Scientist: What is the target, and where does the binder sit?

Colleague: It is a Staphylococcus aureus sensor histidine kinase, possibly just one domain. The site comprises a helix and the exposed strand edge beside it.

Scientist: The target sequence is GLGMCIRDRYRALQECINNVKKHADTNKMDLTLKQMNDILYIDVIDYGQGFEIDNVQIASSHGINNIKQRVKLLRGKVTFHSQPTKGTQIQFTIPIK

The starting minibinder is MKKLRRIEEYIIIFESEDGKKTIEIRVSLIDDNASENNPEFELLADMFYKEGLKVKIKDLGFRIIFLEVTVRIEEIEQ

Backbone model:
């Protein structure tokens, strides 16, 4: 059974969704979950305020390090794109094995 | 060598209790191996919808006022 691995993947996604709901003053969000071969691709986009991703204190308050740690445990990769007034995009690739 | 891609698209609009705010969430679930049973993808997508999206938005005092679901199948190469 691989149910534990699936729940760990879900937990990482849940934290991304929680981050968007907490920190974006937005009325629109796009979520894409795509599986291709043995890789799960996840793209989360909000059109809210965004934040300065290179500011360590601001990034910490948005839970970026916690998300990175969870994705690392899943042997995946995550990329964050955010700037003030430009919304936020979080892209994941997670191997499924 | 033809593969089937299943695309499920959801448009969900939530409204706050005071009616002053709405949230539109678009969800795309794309499975490039639709001709085979893919239970891990199905379970993850189901948990994501039930626990990450629907439950959490209700906990913030928003309710669903619109839901549209479309499903399509495409042939893709390799």

How do they meet?

Colleague: The binder's second strand pairs with the target's, backbone to backbone, while its first helix covers the neighbouring surface. All structures and outcomes here are computed estimates, not measurements.

Scientist: What if the binder's threonine 22 goes to lysine and isoleucine 25 to leucine?

Colleague: The mutant scores level with the start, which remains the current lead. Both positions are on the pairing strand. Residue 22 only grazes the target's Asn27 either way, and Leu25 keeps the target's Met29 but loses Leu31.

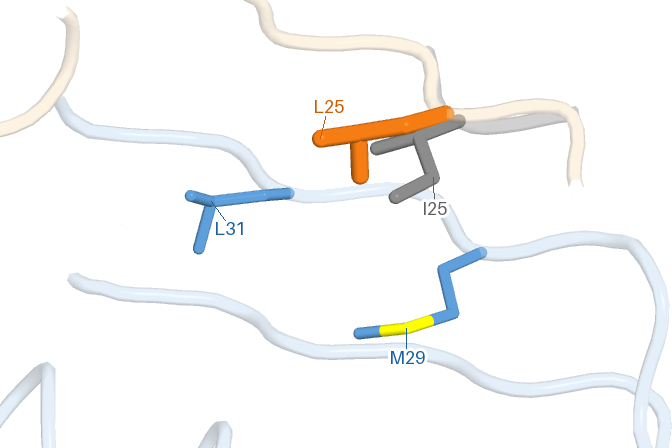
Isoleucine 25 to leucine near Met29 and Leu31, with the old side chain gray, the new one orange and target residues blue. Only one of the repeated predictions is pictured each time, with dashes for its possible hydrogen bonds; only those that persist from model to model count as bonds in the text.

Scientist: And isoleucine 30 to aspartate, further along that strand?

Colleague: That is predicted to diminish binding. Ile30 lies against the target's Lys34 and makes backbone hydrogen bonds with Leu33 and Gln35. The mutant cannot be placed reliably, but aspartate favors strands poorly and may unsettle the pairing.

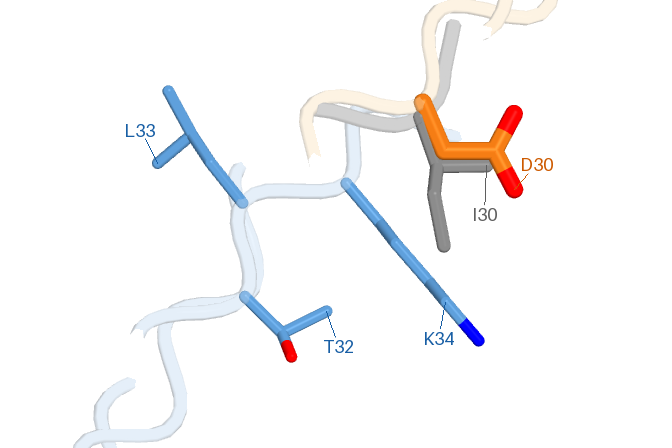
Isoleucine 30 to aspartate, with target Thr32, Leu33 and Lys34.

Scientist: Aspartate 32 to glutamate, with glycine 52 to phenylalanine?

Colleague: The modelled interaction gets stronger, and this becomes the current lead. In the loop, the longer Glu32 keeps its backbone bond to the target's Gln35 and extends its packing from Met36 to Lys34 and Gln35. Phe52, in the helix, retains a backbone bond to the target's Tyr10 and may steady the helix better than glycine. Either change could be responsible.

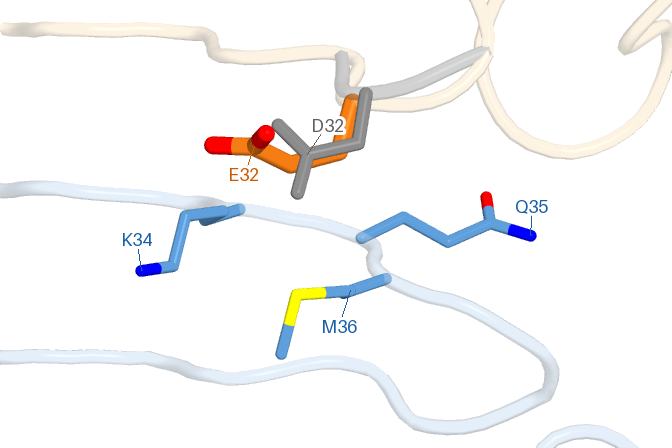
Aspartate 32 to glutamate, with target Lys34, Gln35 and Met36.

Scientist: What about arginine 26 to phenylalanine?

Colleague: Predicted binding is essentially unchanged, so Arg26 stays. The mutant removes a positive charge near the target's Lys28 and preserves the backbone bonds to Met29 and Leu31. This strand position seems to work mainly through its backbone.

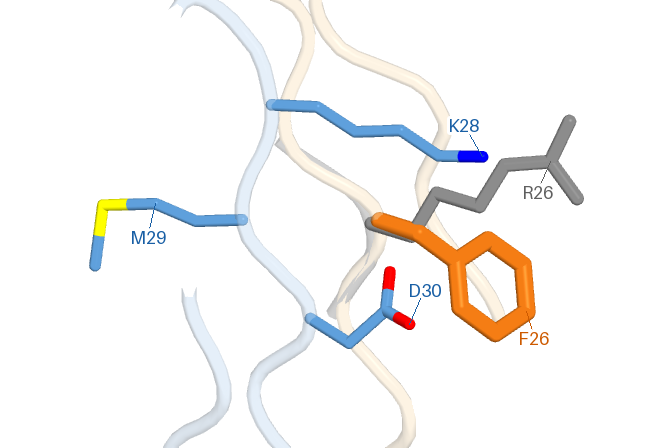
Arginine 26 to phenylalanine, with target Lys28, Met29 and Asp30.

Scientist: Leucine 29 to phenylalanine, plus glutamate 32 to asparagine?

Colleague: This mutant scores above the current lead and replaces it. On the strand, Phe29 meets the target's Leu33 as leucine does, but with a broader hydrophobic face. Asn32 gives up packing against the target's Lys34 and Gln35 while adding a hydrogen bond to Gln35's backbone. The binder's Phe41 also gains contacts. The credit cannot be divided.

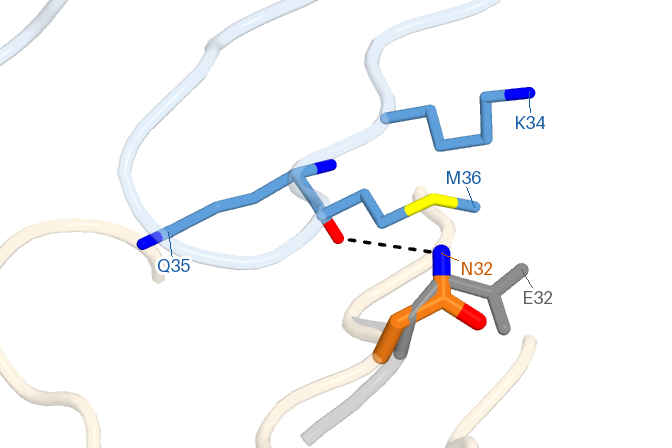
Glutamate 32 to asparagine, with target Lys34, Gln35 and Met36.

Scientist: Suppose we take phenylalanine 29 to leucine and asparagine 33 to serine?

Colleague: The modelled interaction gets weaker, so neither is kept. Leu29 still touches the target's Leu33, but the shorter Ser33 loses the loop's hydrogen bond to the target's Asn37 backbone. That loss or the missing ring could explain it.

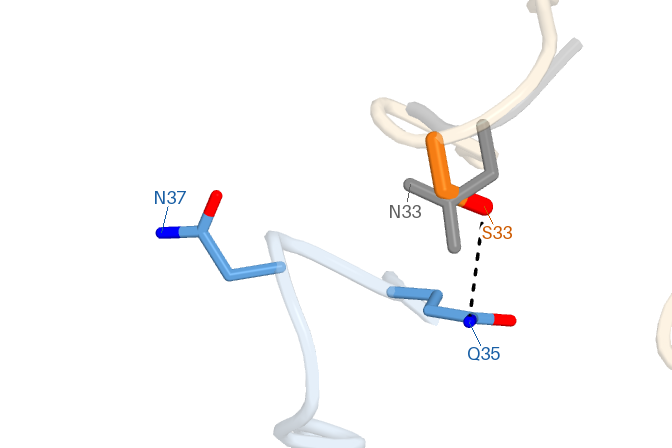
Asparagine 33 to serine, with target Gln35 and Asn37.

Scientist: Valine 27 to isoleucine?

Colleague: It is predicted to boost binding and joins the current lead. Both residues rest on the target's Leu31. Isoleucine keeps the branched shape that suits strands, and its extra carbon may fill the space better. Elsewhere, the binder's Ile25 gains packing on the target's Met29, and Phe48 a backbone bond to the target's Gln14.

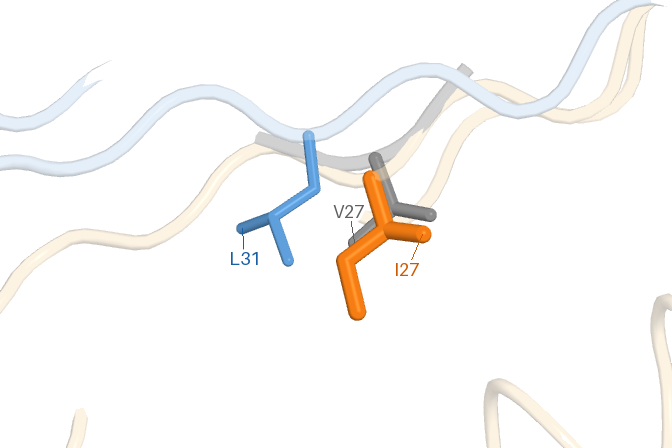
Valine 27 to isoleucine, with target Leu31.

Scientist: Isoleucine 25 to alanine, together with asparagine 32 to glutamate?

Colleague: That scores far below the current lead. Ala25 still reaches the target's Met29, with much less hydrophobic surface to offer. Glu32 picks up the target's Lys34 but forfeits the extra bond to Gln35, and the binder's Asn33 loses its bond too. This pair alone cannot show which change hurts.

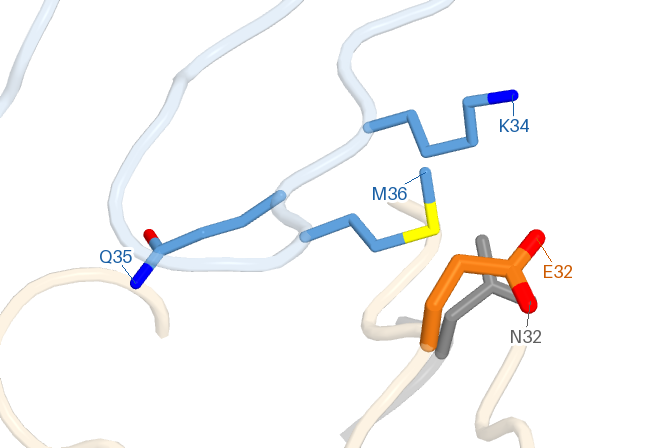
Asparagine 32 to glutamate, with target Lys34, Gln35 and Met36.

Scientist: And isoleucine 25 to alanine with phenylalanine 48 to leucine?

Colleague: The mutant is predicted to diminish binding, though less severely. Ala25 now scarcely reaches the target's Met29. In the helix, Phe48 spans the target's Gln14 and Leu31, whereas the smaller leucine leaves both and settles on Tyr10.

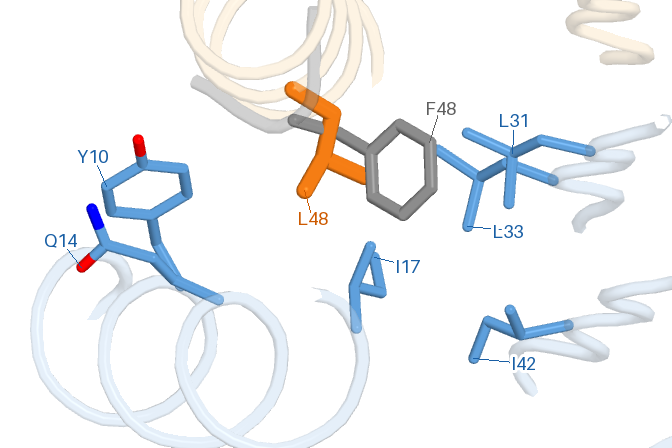
Phenylalanine 48 to leucine, with target residues including Tyr10, Gln14 and Leu31.

Scientist: What does isoleucine 25 to alanine do alone?

Colleague: The modelled interaction gets much weaker. Contact with the target's Met29 survives, but the binder's Phe48 and Glu51 come away from the target's Gln14. Bulk at 25 may help seat the helix. This change could account for both preceding losses, so their other changes cannot be blamed.

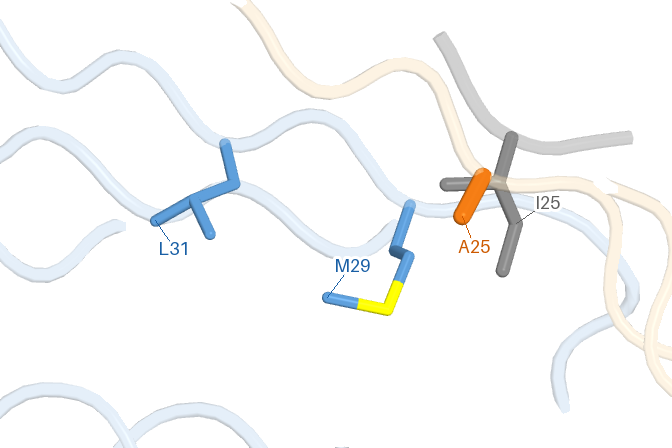
Isoleucine 25 to alanine, with target Met29 and Leu31.

Scientist: In the helix, methionine 47 to leucine and lysine 50 to serine?

Colleague: Predicted binding diminishes sharply. Flexible Met47 lies along the target's Arg7 and Arg11, while the shorter, branched leucine only brushes Ile6, Arg7 and Tyr10. Residue 50 has no lasting contact either way. That points toward 47, although serine could also destabilize the helix.

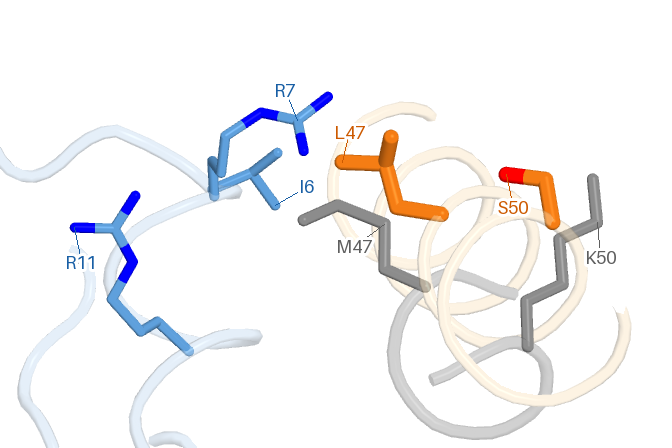
Methionine 47 to leucine and lysine 50 to serine, with target Ile6, Arg7 and Arg11.

Scientist: Lysine 21 to asparagine?

Colleague: It scores below the current lead. From its loop, Lys21 forms a salt bridge with the target's Asp25. Short, neutral asparagine holds no contact there, which plausibly explains the drop.

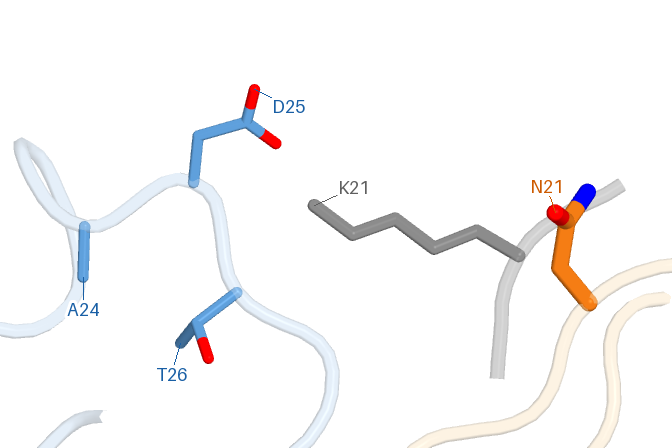
Lysine 21 to asparagine, with target Ala24, Asp25 and Thr26.

Scientist: How about serine 28 to arginine and glutamate 51 to aspartate?

Colleague: The modelled interaction holds steady, and the current lead stands. Arg28 keeps the strand pairing and adds a hydrogen bond to the target's Thr32. In the helix, Asp51 bonds to the target's Gln14 and avoids the like charge of Glu15. Losing the binder's Lys21 salt bridge may offset those gains.

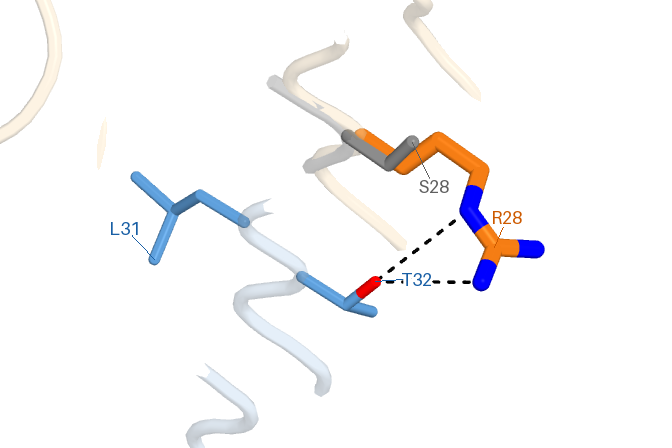
Serine 28 to arginine, with target Leu31 and Thr32.

Scientist: Asparagine 32 to aspartate, with phenylalanine 52 to alanine?

Colleague: Together they are predicted to diminish binding. Aspartate lacks the amide's hydrogen donor, and the extra bond to the target's Gln35 backbone disappears. Phe52 by now rests on the target's Leu31, which alanine hardly reaches. Either loss could matter.

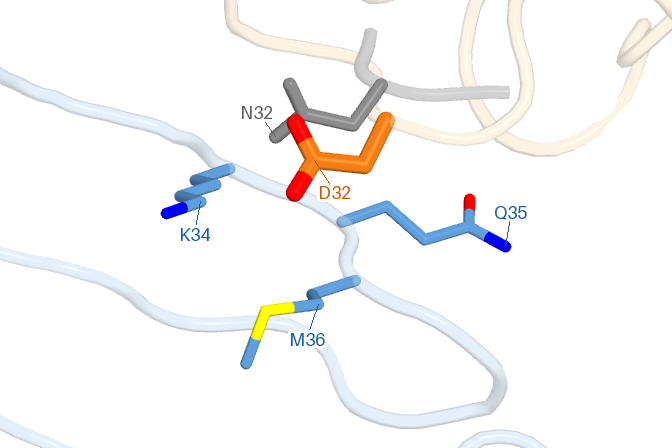
Asparagine 32 to aspartate, with target Lys34, Gln35 and Met36.

Scientist: Asparagine 32 to glutamate, this time with lysine 56 to methionine?

Colleague: The mutant scores about even with the current lead and is not adopted. Glu32 trades the extra hydrogen bond for packing on the target's Lys34 and Gln35. Helix residue 56 only skims the target in either form. Asparagine therefore seems dispensable at 32.

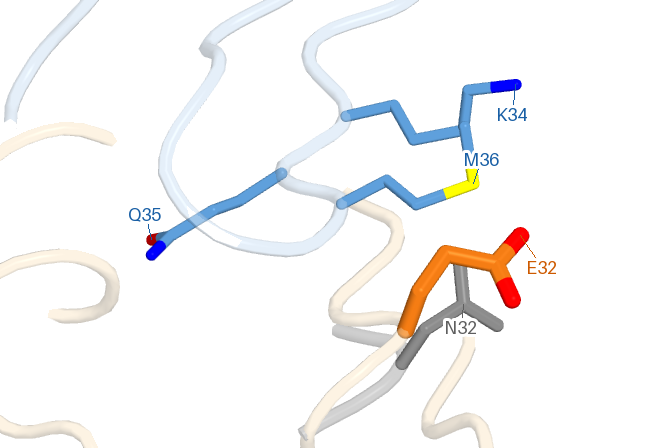
Asparagine 32 to glutamate, with target Lys34, Gln35 and Met36.

Scientist: Phenylalanine 52 to histidine?

Colleague: That scores far below the current lead. The smaller, polar ring loses the target's Leu31, and the binder's Phe48 and Glu51 slip off the target's Gln14. This spot appears to favor a large nonpolar group.

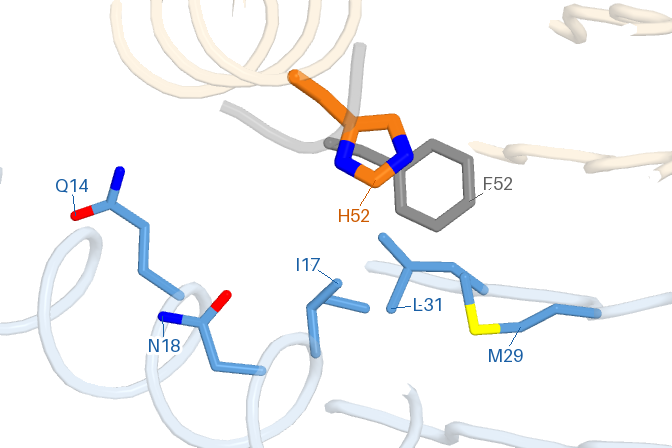
Phenylalanine 52 to histidine, with target residues including Gln14, Met29 and Leu31.

Scientist: Which design comes out best overall?

Colleague: The current lead, which scores far above the start and has a confidently predicted interface. It carries valine 27 to isoleucine, leucine 29 to phenylalanine, aspartate 32 to asparagine and glycine 52 to phenylalanine.

Its sequence is MKKLRRIEEYIIIFESEDGKKTIEIRISFIDNNASENNPEFELLADMFYKEFLKVKIKDLGFRIIFLEVTVRIEEIEQ

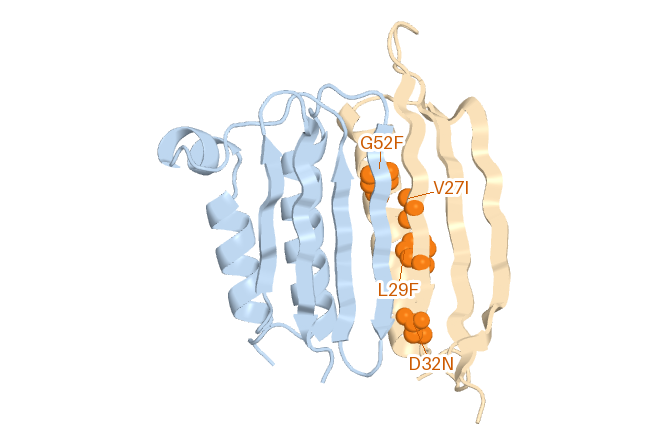
The final complex, with the target pale blue, the binder pale orange and side chains differing from the start as orange spheres.

Scientist: So what does this target want from a binder?

Colleague: The predictions favor a strand paired along the target's edge from Asn27 to Gln35, with substantial hydrophobic side chains. Isoleucine or leucine at binder position 25 covers the target's Met29, Ile27 and Phe52 meet its Leu31, and Phe29 meets its Leu33.

They also favor keeping the binder's Ile30, Lys21 opposite the target's Asp25 and, less certainly, Met47 along the target's arginines and Asn33 beside its Asn37. Binder positions 26, 28 and 32 look more tolerant. The clearest things to avoid are alanine at 25, aspartate at 30, histidine at 52 and a short, neutral residue at 21.